# Side-chain swaps in a minibinder for UPF0147 protein GACE_1992

Our target was the archaeal UPF0147 protein GACE_1992.

Target sequence: MNEVLETLDRIIHDDSVPRNVRKTAGEIKEDLLAGGDISLKAASAISILEDLSADPNLPMHVRTMIWNLVSNLERLTVQ

Starting binder sequence: SLSDEELADAQFREEFMGLLRQLAEALGPPLSDKDRKEMEKDRDEIIALTKDGKLSQDELADKFMKWYKKTLKEVRAAQ

Predicted complex (target, then binder):
């Protein structure tokens, strides 16, 4: 969890990251912090992030940040 | 000496290979032996292509996305 939240904060506050990506990261962070079924919320977030990272127009460092975030979220779903 | 661009590319390639290994470890346990071995073989092929240096970052990203989406579908079906 802490690694996920830290990565989300890095994305949210990185001006080199496109606005739509930063907004999505903020929404995922709020969803996770609201509690509830974290494994289900992580799976939902992964689906959104997969589609987002498939955009070839994103800078490669942004795509890599998303892939690292997904890797950390996967650990939350495999409990 | 390496240019700034060449150094950044080498750093990307090291991080990219590490990400492949991390995701394979996270996604492997739910898979059948057959699917896990195929996923690991495909991972190793992408790692070899990354070390070869002939593929661009965009080409490597395309291979990663295909590998990850295929593997994730197999994981979801196994659960």
């Amino acid at each position: 969890m802490n690694e996920v939240l830290e990565t989300l904060d890095r994305i949210i506050h990185d001006d080199s990251v496109p606005r739509n990506v930063r907004k999505t990261a903020g929404e995922i962070k709020e969803d996770l912090l609201a509690g509830g079924d974290i494994s289900l919320k992580a799976a939902s977030a992964i689906s959104i992030l997969e589609d987002l990272s498939a955009d070839p127009n994103l800078p490669m460092h942004v795509r890599t940040m998303i892939w690292n975030l997904v890797s950390n979220l996967e650990r939350l779903t495999v409990q | 000496s390496l240019s700034d661009e060449e150094l950044a590319d080498a750093q990307f390639r090291e991080e990219f290979m590490g990400l492949l290994r991390q995701l394979a470890e996270a996604l492997g346990p739910p898979l059948s032996d057959k699917d896990r071995k195929e996923m690991e073989k495909d991972r190793d092929e992408i790692i070899a292509l990354t070390k070869d240096g002939k593929l661009s970052q965009d080409e490597l990203a395309d291979k990663f996305m295909k590998w990850y989406k295929k593997t994730l579908k197999e994981v979801r079906a196994a659960q």

Every structure and binding effect described here was computed, and none was measured.

## Pro30Arg+Glu74Lys

Predicted effect on affinity, Pro30Arg+Glu74Lys: beneficial, compared with the starting binder. Pro30, on binder helix 1, had made no steady contact, whereas arginine formed a salt bridge with target Glu74 and a hydrogen bond with target Thr77. The binder's own position 74, on helix 3, had no lasting contact as either glutamate or lysine.

The new charge pair offered a plausible explanation, but the swaps came together, so neither could claim sole credit. Both were carried forward into the reference, our name for the best design so far.

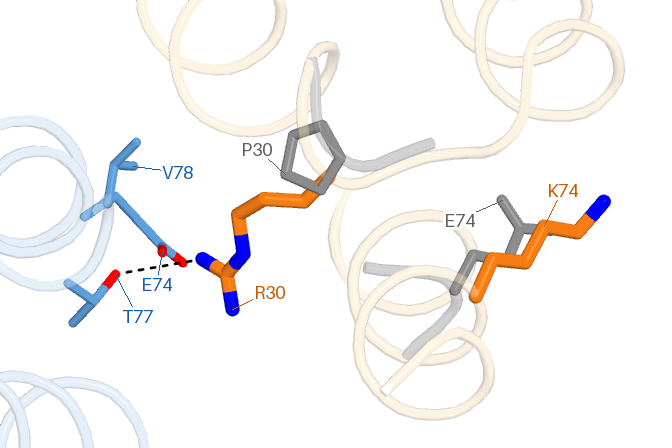
Pro30Arg+Glu74Lys, with old side chains in gray, new ones in orange, and target Glu74, Thr77 and Val78 in blue. The close-ups each come from a single predicted structure, whose polar contacts are dashed; the discussion ignores those that don't recur across predictions.

## Arg30His

The Arg30His design was set against the reference, and its predicted binding was inferior. Histidine rested against target Val78, giving up arginine's links to target Glu74 and Thr77. Being shorter and mostly uncharged, it was probably a poor substitute beside an acidic residue. Elsewhere, binder Glu15 lost touch with target Thr64 and Asn68. Arginine stayed.

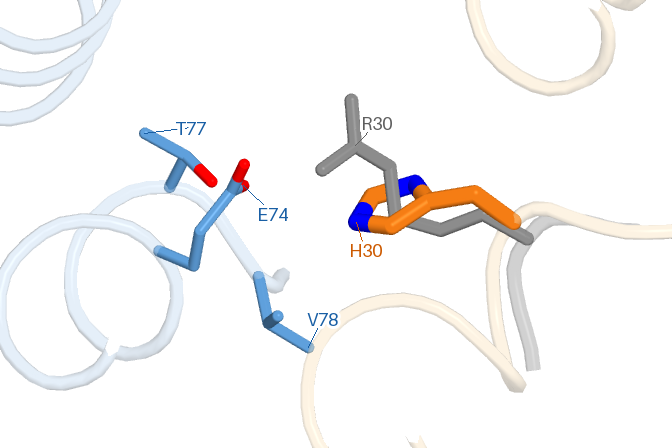
Arg30His with target Glu74, Thr77 and Val78.

## Phe64Val+Lys69Tyr

So here was the deal with Phe64Val+Lys69Tyr: it was predicted to bind far worse. In the reference, these helix 3 residues had both met the target, Phe64 at target Trp67 and Lys69 at target Glu50. The new design could not be placed reliably, so we had no new contacts to read. Losing an aromatic partner for tryptophan could have hurt, as could losing a positive charge beside glutamate.

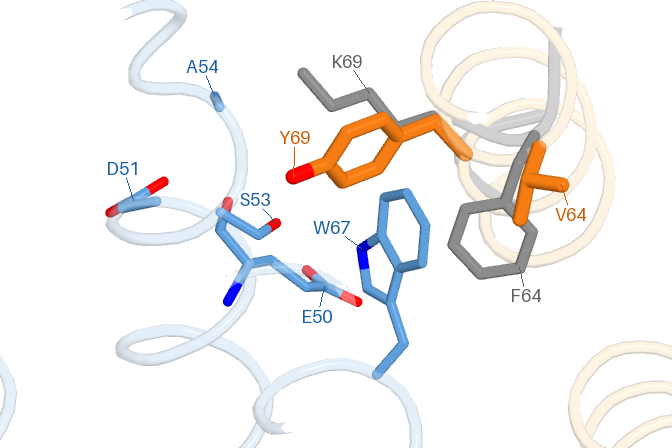
Phe64Val+Lys69Tyr with target Glu50, Asp51, Ser53, Ala54 and Trp67.

## Glu15Asp

Our model suggested that Glu15Asp left recognition of the target about the same. Glu15, on binder helix 1, had leaned on target Thr64 and hydrogen-bonded to target Asn68. Aspartate, with the same charge but one carbon less, held neither contact. Apparently those interactions contributed little, which also made them an unlikely explanation for the Arg30His result. The reference kept glutamate.

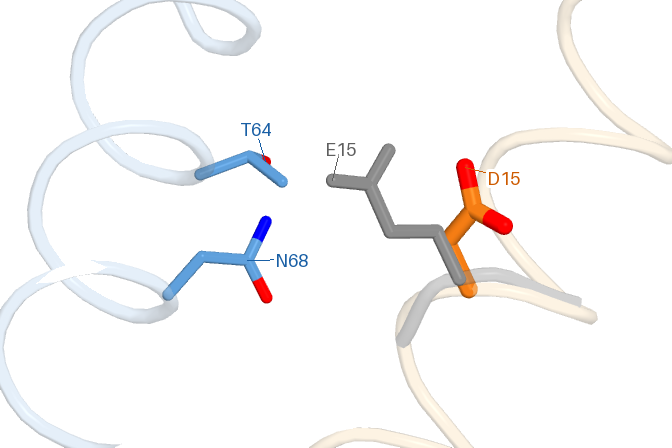
Glu15Asp with target Thr64 and Asn68.

## Gln22His+Arg30Met

Expected effect on affinity, Gln22His+Arg30Met: strongly detrimental. Gln22, on binder helix 1, had only grazed target Ser71, while binder Arg30 had engaged target Glu74 and Thr77. No trustworthy arrangement emerged after the swaps. Neutral methionine could not have supplied arginine's salt bridge, which made it a natural suspect, although the histidine may have contributed too.

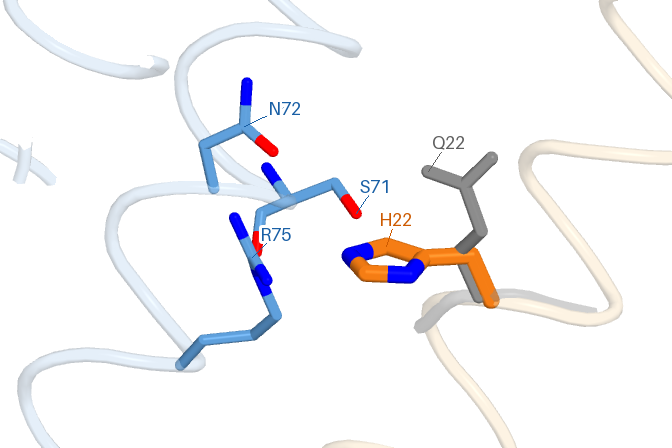
Gln22His, laid onto the reference pose, with target Ser71, Asn72 and Arg75.

## Leu27Tyr+Lys74Leu

When Leu27Tyr+Lys74Leu was set against the reference, its modelled binding was far inferior. Leu27, on binder helix 1, had just brushed target Glu74; tyrosine packed against that residue and hydrogen-bonded to it. Binder position 74 still made no steady contact.

But the hydrogen bonds from binder Arg30 to target Thr77 and from binder Glu15 to target Asn68 disappeared. The large ring may have disturbed its neighbors, or trading lysine for a greasy leucine may have been costly in itself. This design could not separate those possibilities.

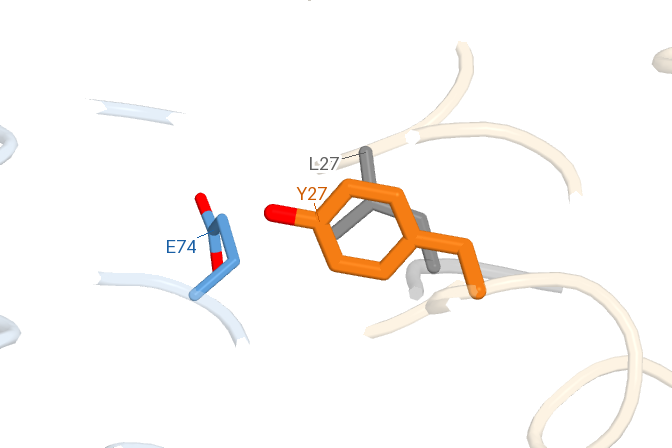
Leu27Tyr with target Glu74.

## Gln22Ser

Here was the deal with Gln22Ser: it was expected to bind about as well as the reference. Where glutamine had scarcely reached target Ser71, the binder's new serine hydrogen-bonded to target Ser71 and Arg75. Why no gain? Polar groups give up bonds to water when they pair with each other, so the exchange may have been roughly even. Gln22 remained.

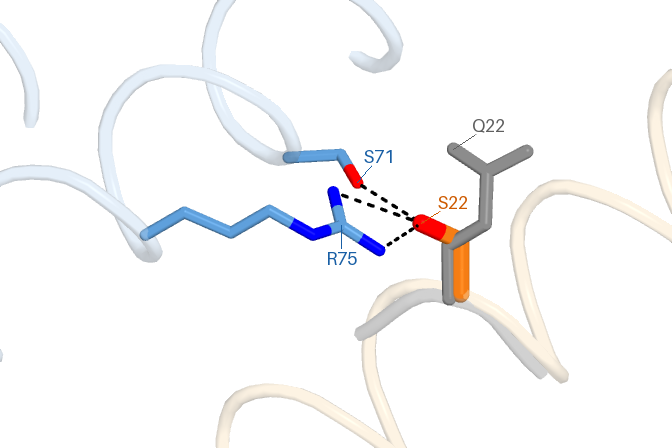
Gln22Ser with target Ser71 and Arg75.

## Phe64Ser

Our model suggested that Phe64Ser severely hindered recognition of the target. The binder's phenylalanine had lain against target Trp67, and with serine there was no dependable picture of the complex. This time position 64 changed alone, so the damage belonged to that swap. A small hydroxyl-bearing side chain presumably could not replace a broad nonpolar ring.

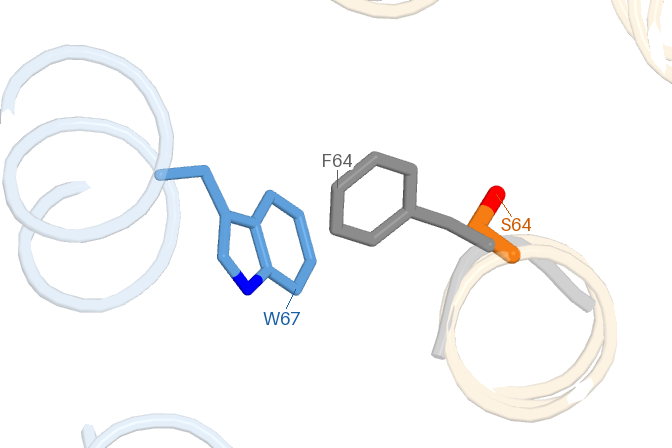
Phe64Ser, superimposed on the reference pose, with target Trp67.

## Leu19Trp+Tyr68His

Computed effect on affinity, Leu19Trp+Tyr68His: highly detrimental. Leu19, on binder helix 1, had sat against target Trp67 and Asn68. Tyr68, on binder helix 3, had touched target Glu50 and Val70 and hydrogen-bonded to target Glu74.

The new design's placement was uncertain. Tryptophan might have crowded a space suited to leucine, and histidine might have lacked tyrosine's reach, but neither swap was examined alone.

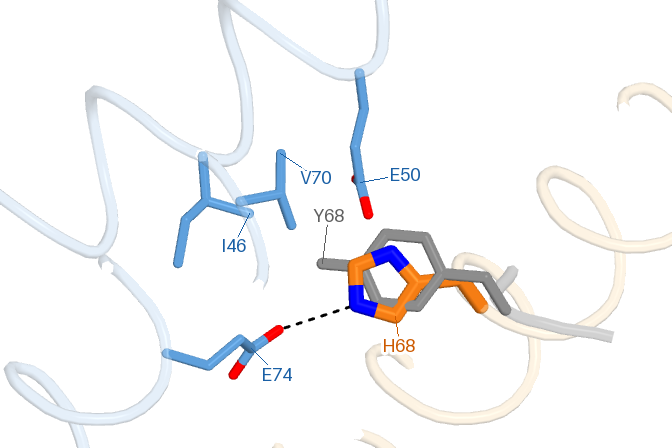
Tyr68His with target Ile46, Glu50, Val70 and Glu74.

## Leu23Gln

Leu23Gln was compared with the reference, and its predicted binding was far inferior. Leucine, on binder helix 1, had nestled against target Ser71 and Glu74, while glutamine yielded no convincing binding geometry. Notice that those target neighbors were polar, yet a polar replacement did not suit them. Leucine probably fitted against their carbon atoms, and may also have helped hold the binder's helices together.

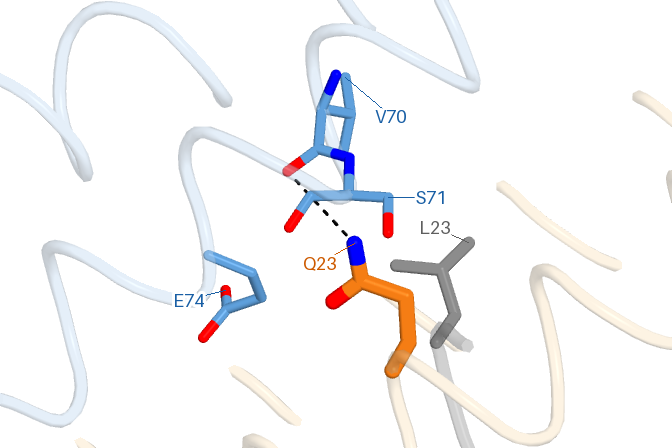
Leu23Gln with target Val70, Ser71 and Glu74.

## Leu27Phe

So here was the story with Leu27Phe: it bound worse in the prediction. Phenylalanine pressed against target Glu74, which leucine had only skimmed, and binder Glu15 lost its contacts with target Thr64 and Asn68.

We had seen Glu15Asp shed those contacts harmlessly, so they did not readily explain this result. Both designs with a ring at binder position 27 had fallen behind, suggesting that aromatic bulk fitted poorly there.

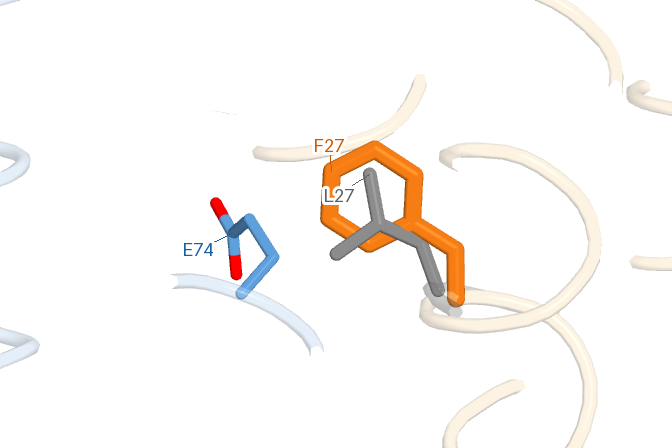
Leu27Phe with target Glu74.

## Gln57Trp

Our model suggested that Gln57Trp hindered recognition of the target. At this position on binder helix 3, both glutamine and tryptophan lay against target Met60. The differences appeared elsewhere: binder Phe12 picked up target His61, binder Met65 left target Ala54, and binder Glu15 again let go of target Thr64 and Asn68. Perhaps accommodating the larger side chain shifted the binder into a poorer overall fit.

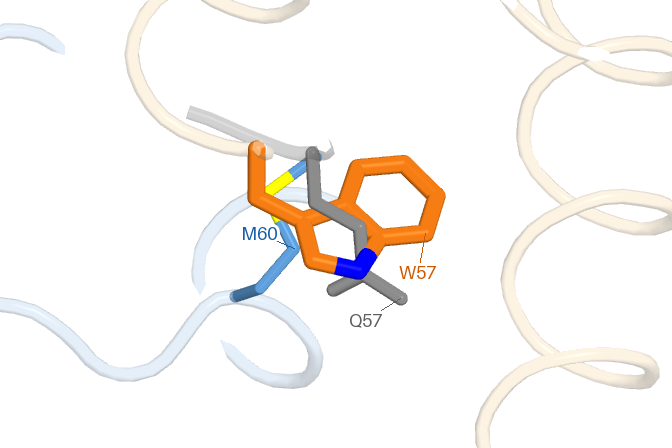
Gln57Trp with target Met60.

## Phe64Asn

Predicted effect on affinity, Phe64Asn: severely detrimental. Once more, the binder lost the ring that had met target Trp67, and the complex could not be modelled with confidence. Asparagine and serine were polar, and the valine in the earlier paired swap was nonpolar, but all were smaller than phenylalanine and none was aromatic. Size and shape therefore seemed to matter here.

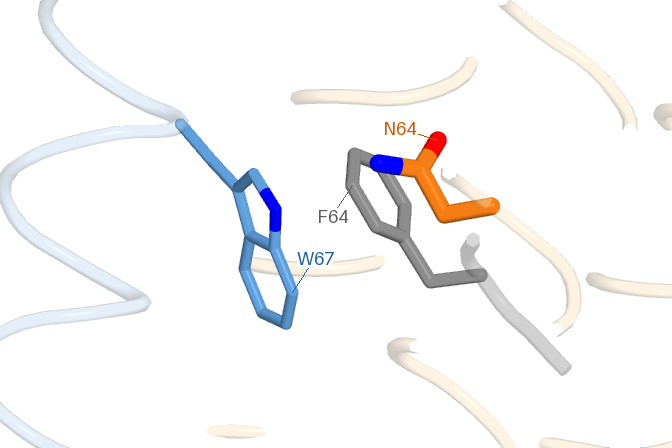
Phe64Asn with target Trp67.

## Ala26Ile

The Ala26Ile design was set against the reference, and its computed binding was far superior. Alanine, on binder helix 1, had hardly reached target Glu74. Isoleucine packed against both Glu74 and Arg75 of the target, and binder Arg30 gained a hydrogen bond to the backbone of target Glu74.

Charged side chains have nonpolar stems, and isoleucine plausibly filled spare room against them while steadying the arginine a helical turn away. This design became the reference.

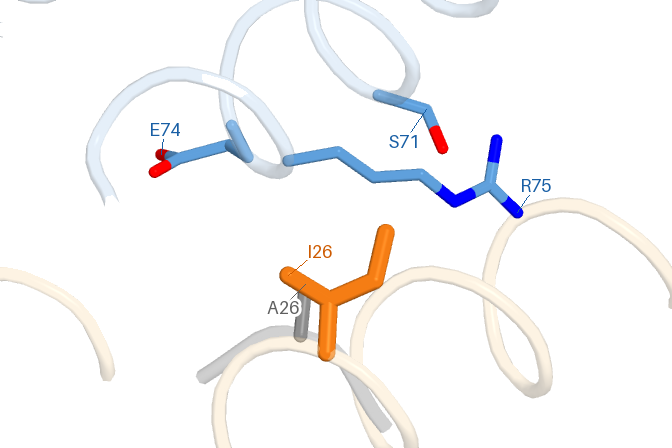
Ala26Ile with target Ser71, Glu74 and Arg75.

## Leu72Lys

And here was the deal with Leu72Lys: it was predicted to bind better. Leucine, on binder helix 3, had made only glancing contact with target Glu50 and Glu74. Lysine lay along target Glu74 and formed a salt bridge with it. Its flexible stem and positive tip likely suited this acidic patch, which now met positive charges from both helix 1 and helix 3. Lys72 joined the reference.

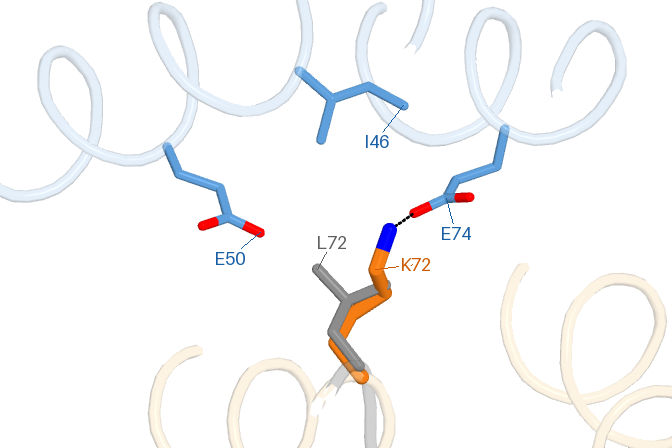
Leu72Lys with target Ile46, Glu50 and Glu74.

## Met65Trp

Our model suggested that Met65Trp greatly hindered recognition of the target. Methionine, on binder helix 3, had fitted against target Ala54 and Trp67; tryptophan contacted target Glu50 instead. Binder Glu15 also lost its packing against target Thr64, and a new salt bridge between binder Asp58 and target Arg63 did not rescue the design. The rigid ring probably could not occupy the space that flexible methionine had used. Met65 stayed.

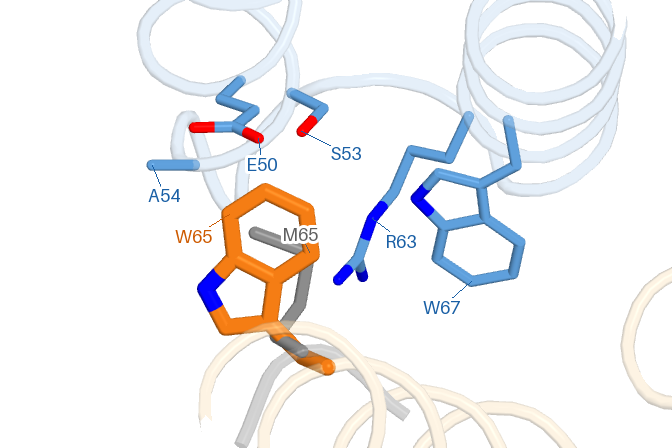
Met65Trp with target Glu50, Ser53, Ala54, Arg63 and Trp67.

## Ala26Ile+Pro30Arg+Leu72Lys+Glu74Lys

The best design overall carried Ala26Ile+Pro30Arg+Leu72Lys+Glu74Lys. It was predicted to bind far better than the start, and its interface was modelled with confidence.

Final binder sequence: SLSDEELADAQFREEFMGLLRQLAEILGPRLSDKDRKEMEKDRDEIIALTKDGKLSQDELADKFMKWYKKTKKKVRAAQ

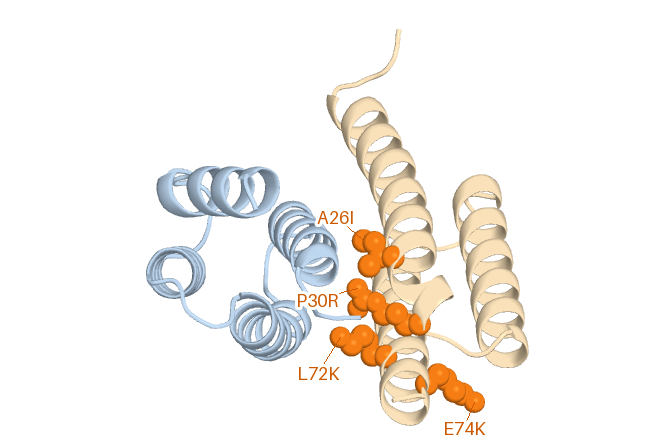
The whole final complex, with the target in pale blue, the binder in pale orange and side chains differing from the start as orange spheres.

So what did this target want from a binder? First, the predictions favored well-fitted nonpolar side chains around target Trp67, notably aromatic Phe64 and flexible Met65 on the binder. Binder Phe16, Leu19 and Ala61 completed that cluster, while binder Phe12, Gln57 and Ala61 covered target Met60.

Second, they favored surrounding target Glu74 with both packing and positive charge. On the binder, that meant aliphatic Leu23 and Ile26, long basic Arg30 and Lys72, and a hydrogen bond from Tyr68. Binder Lys74 came along without a steady contact, and its own contribution remained unresolved.

Finally, the predictions argued against shrinking binder position 64, making 23 polar, removing the charge at 30, or placing bulky rings at 27, 57 or 65. Hydrogen bonds lost at binder position 15 or gained at 22 made little difference, so an added contact was not, by itself, a reason to expect tighter binding.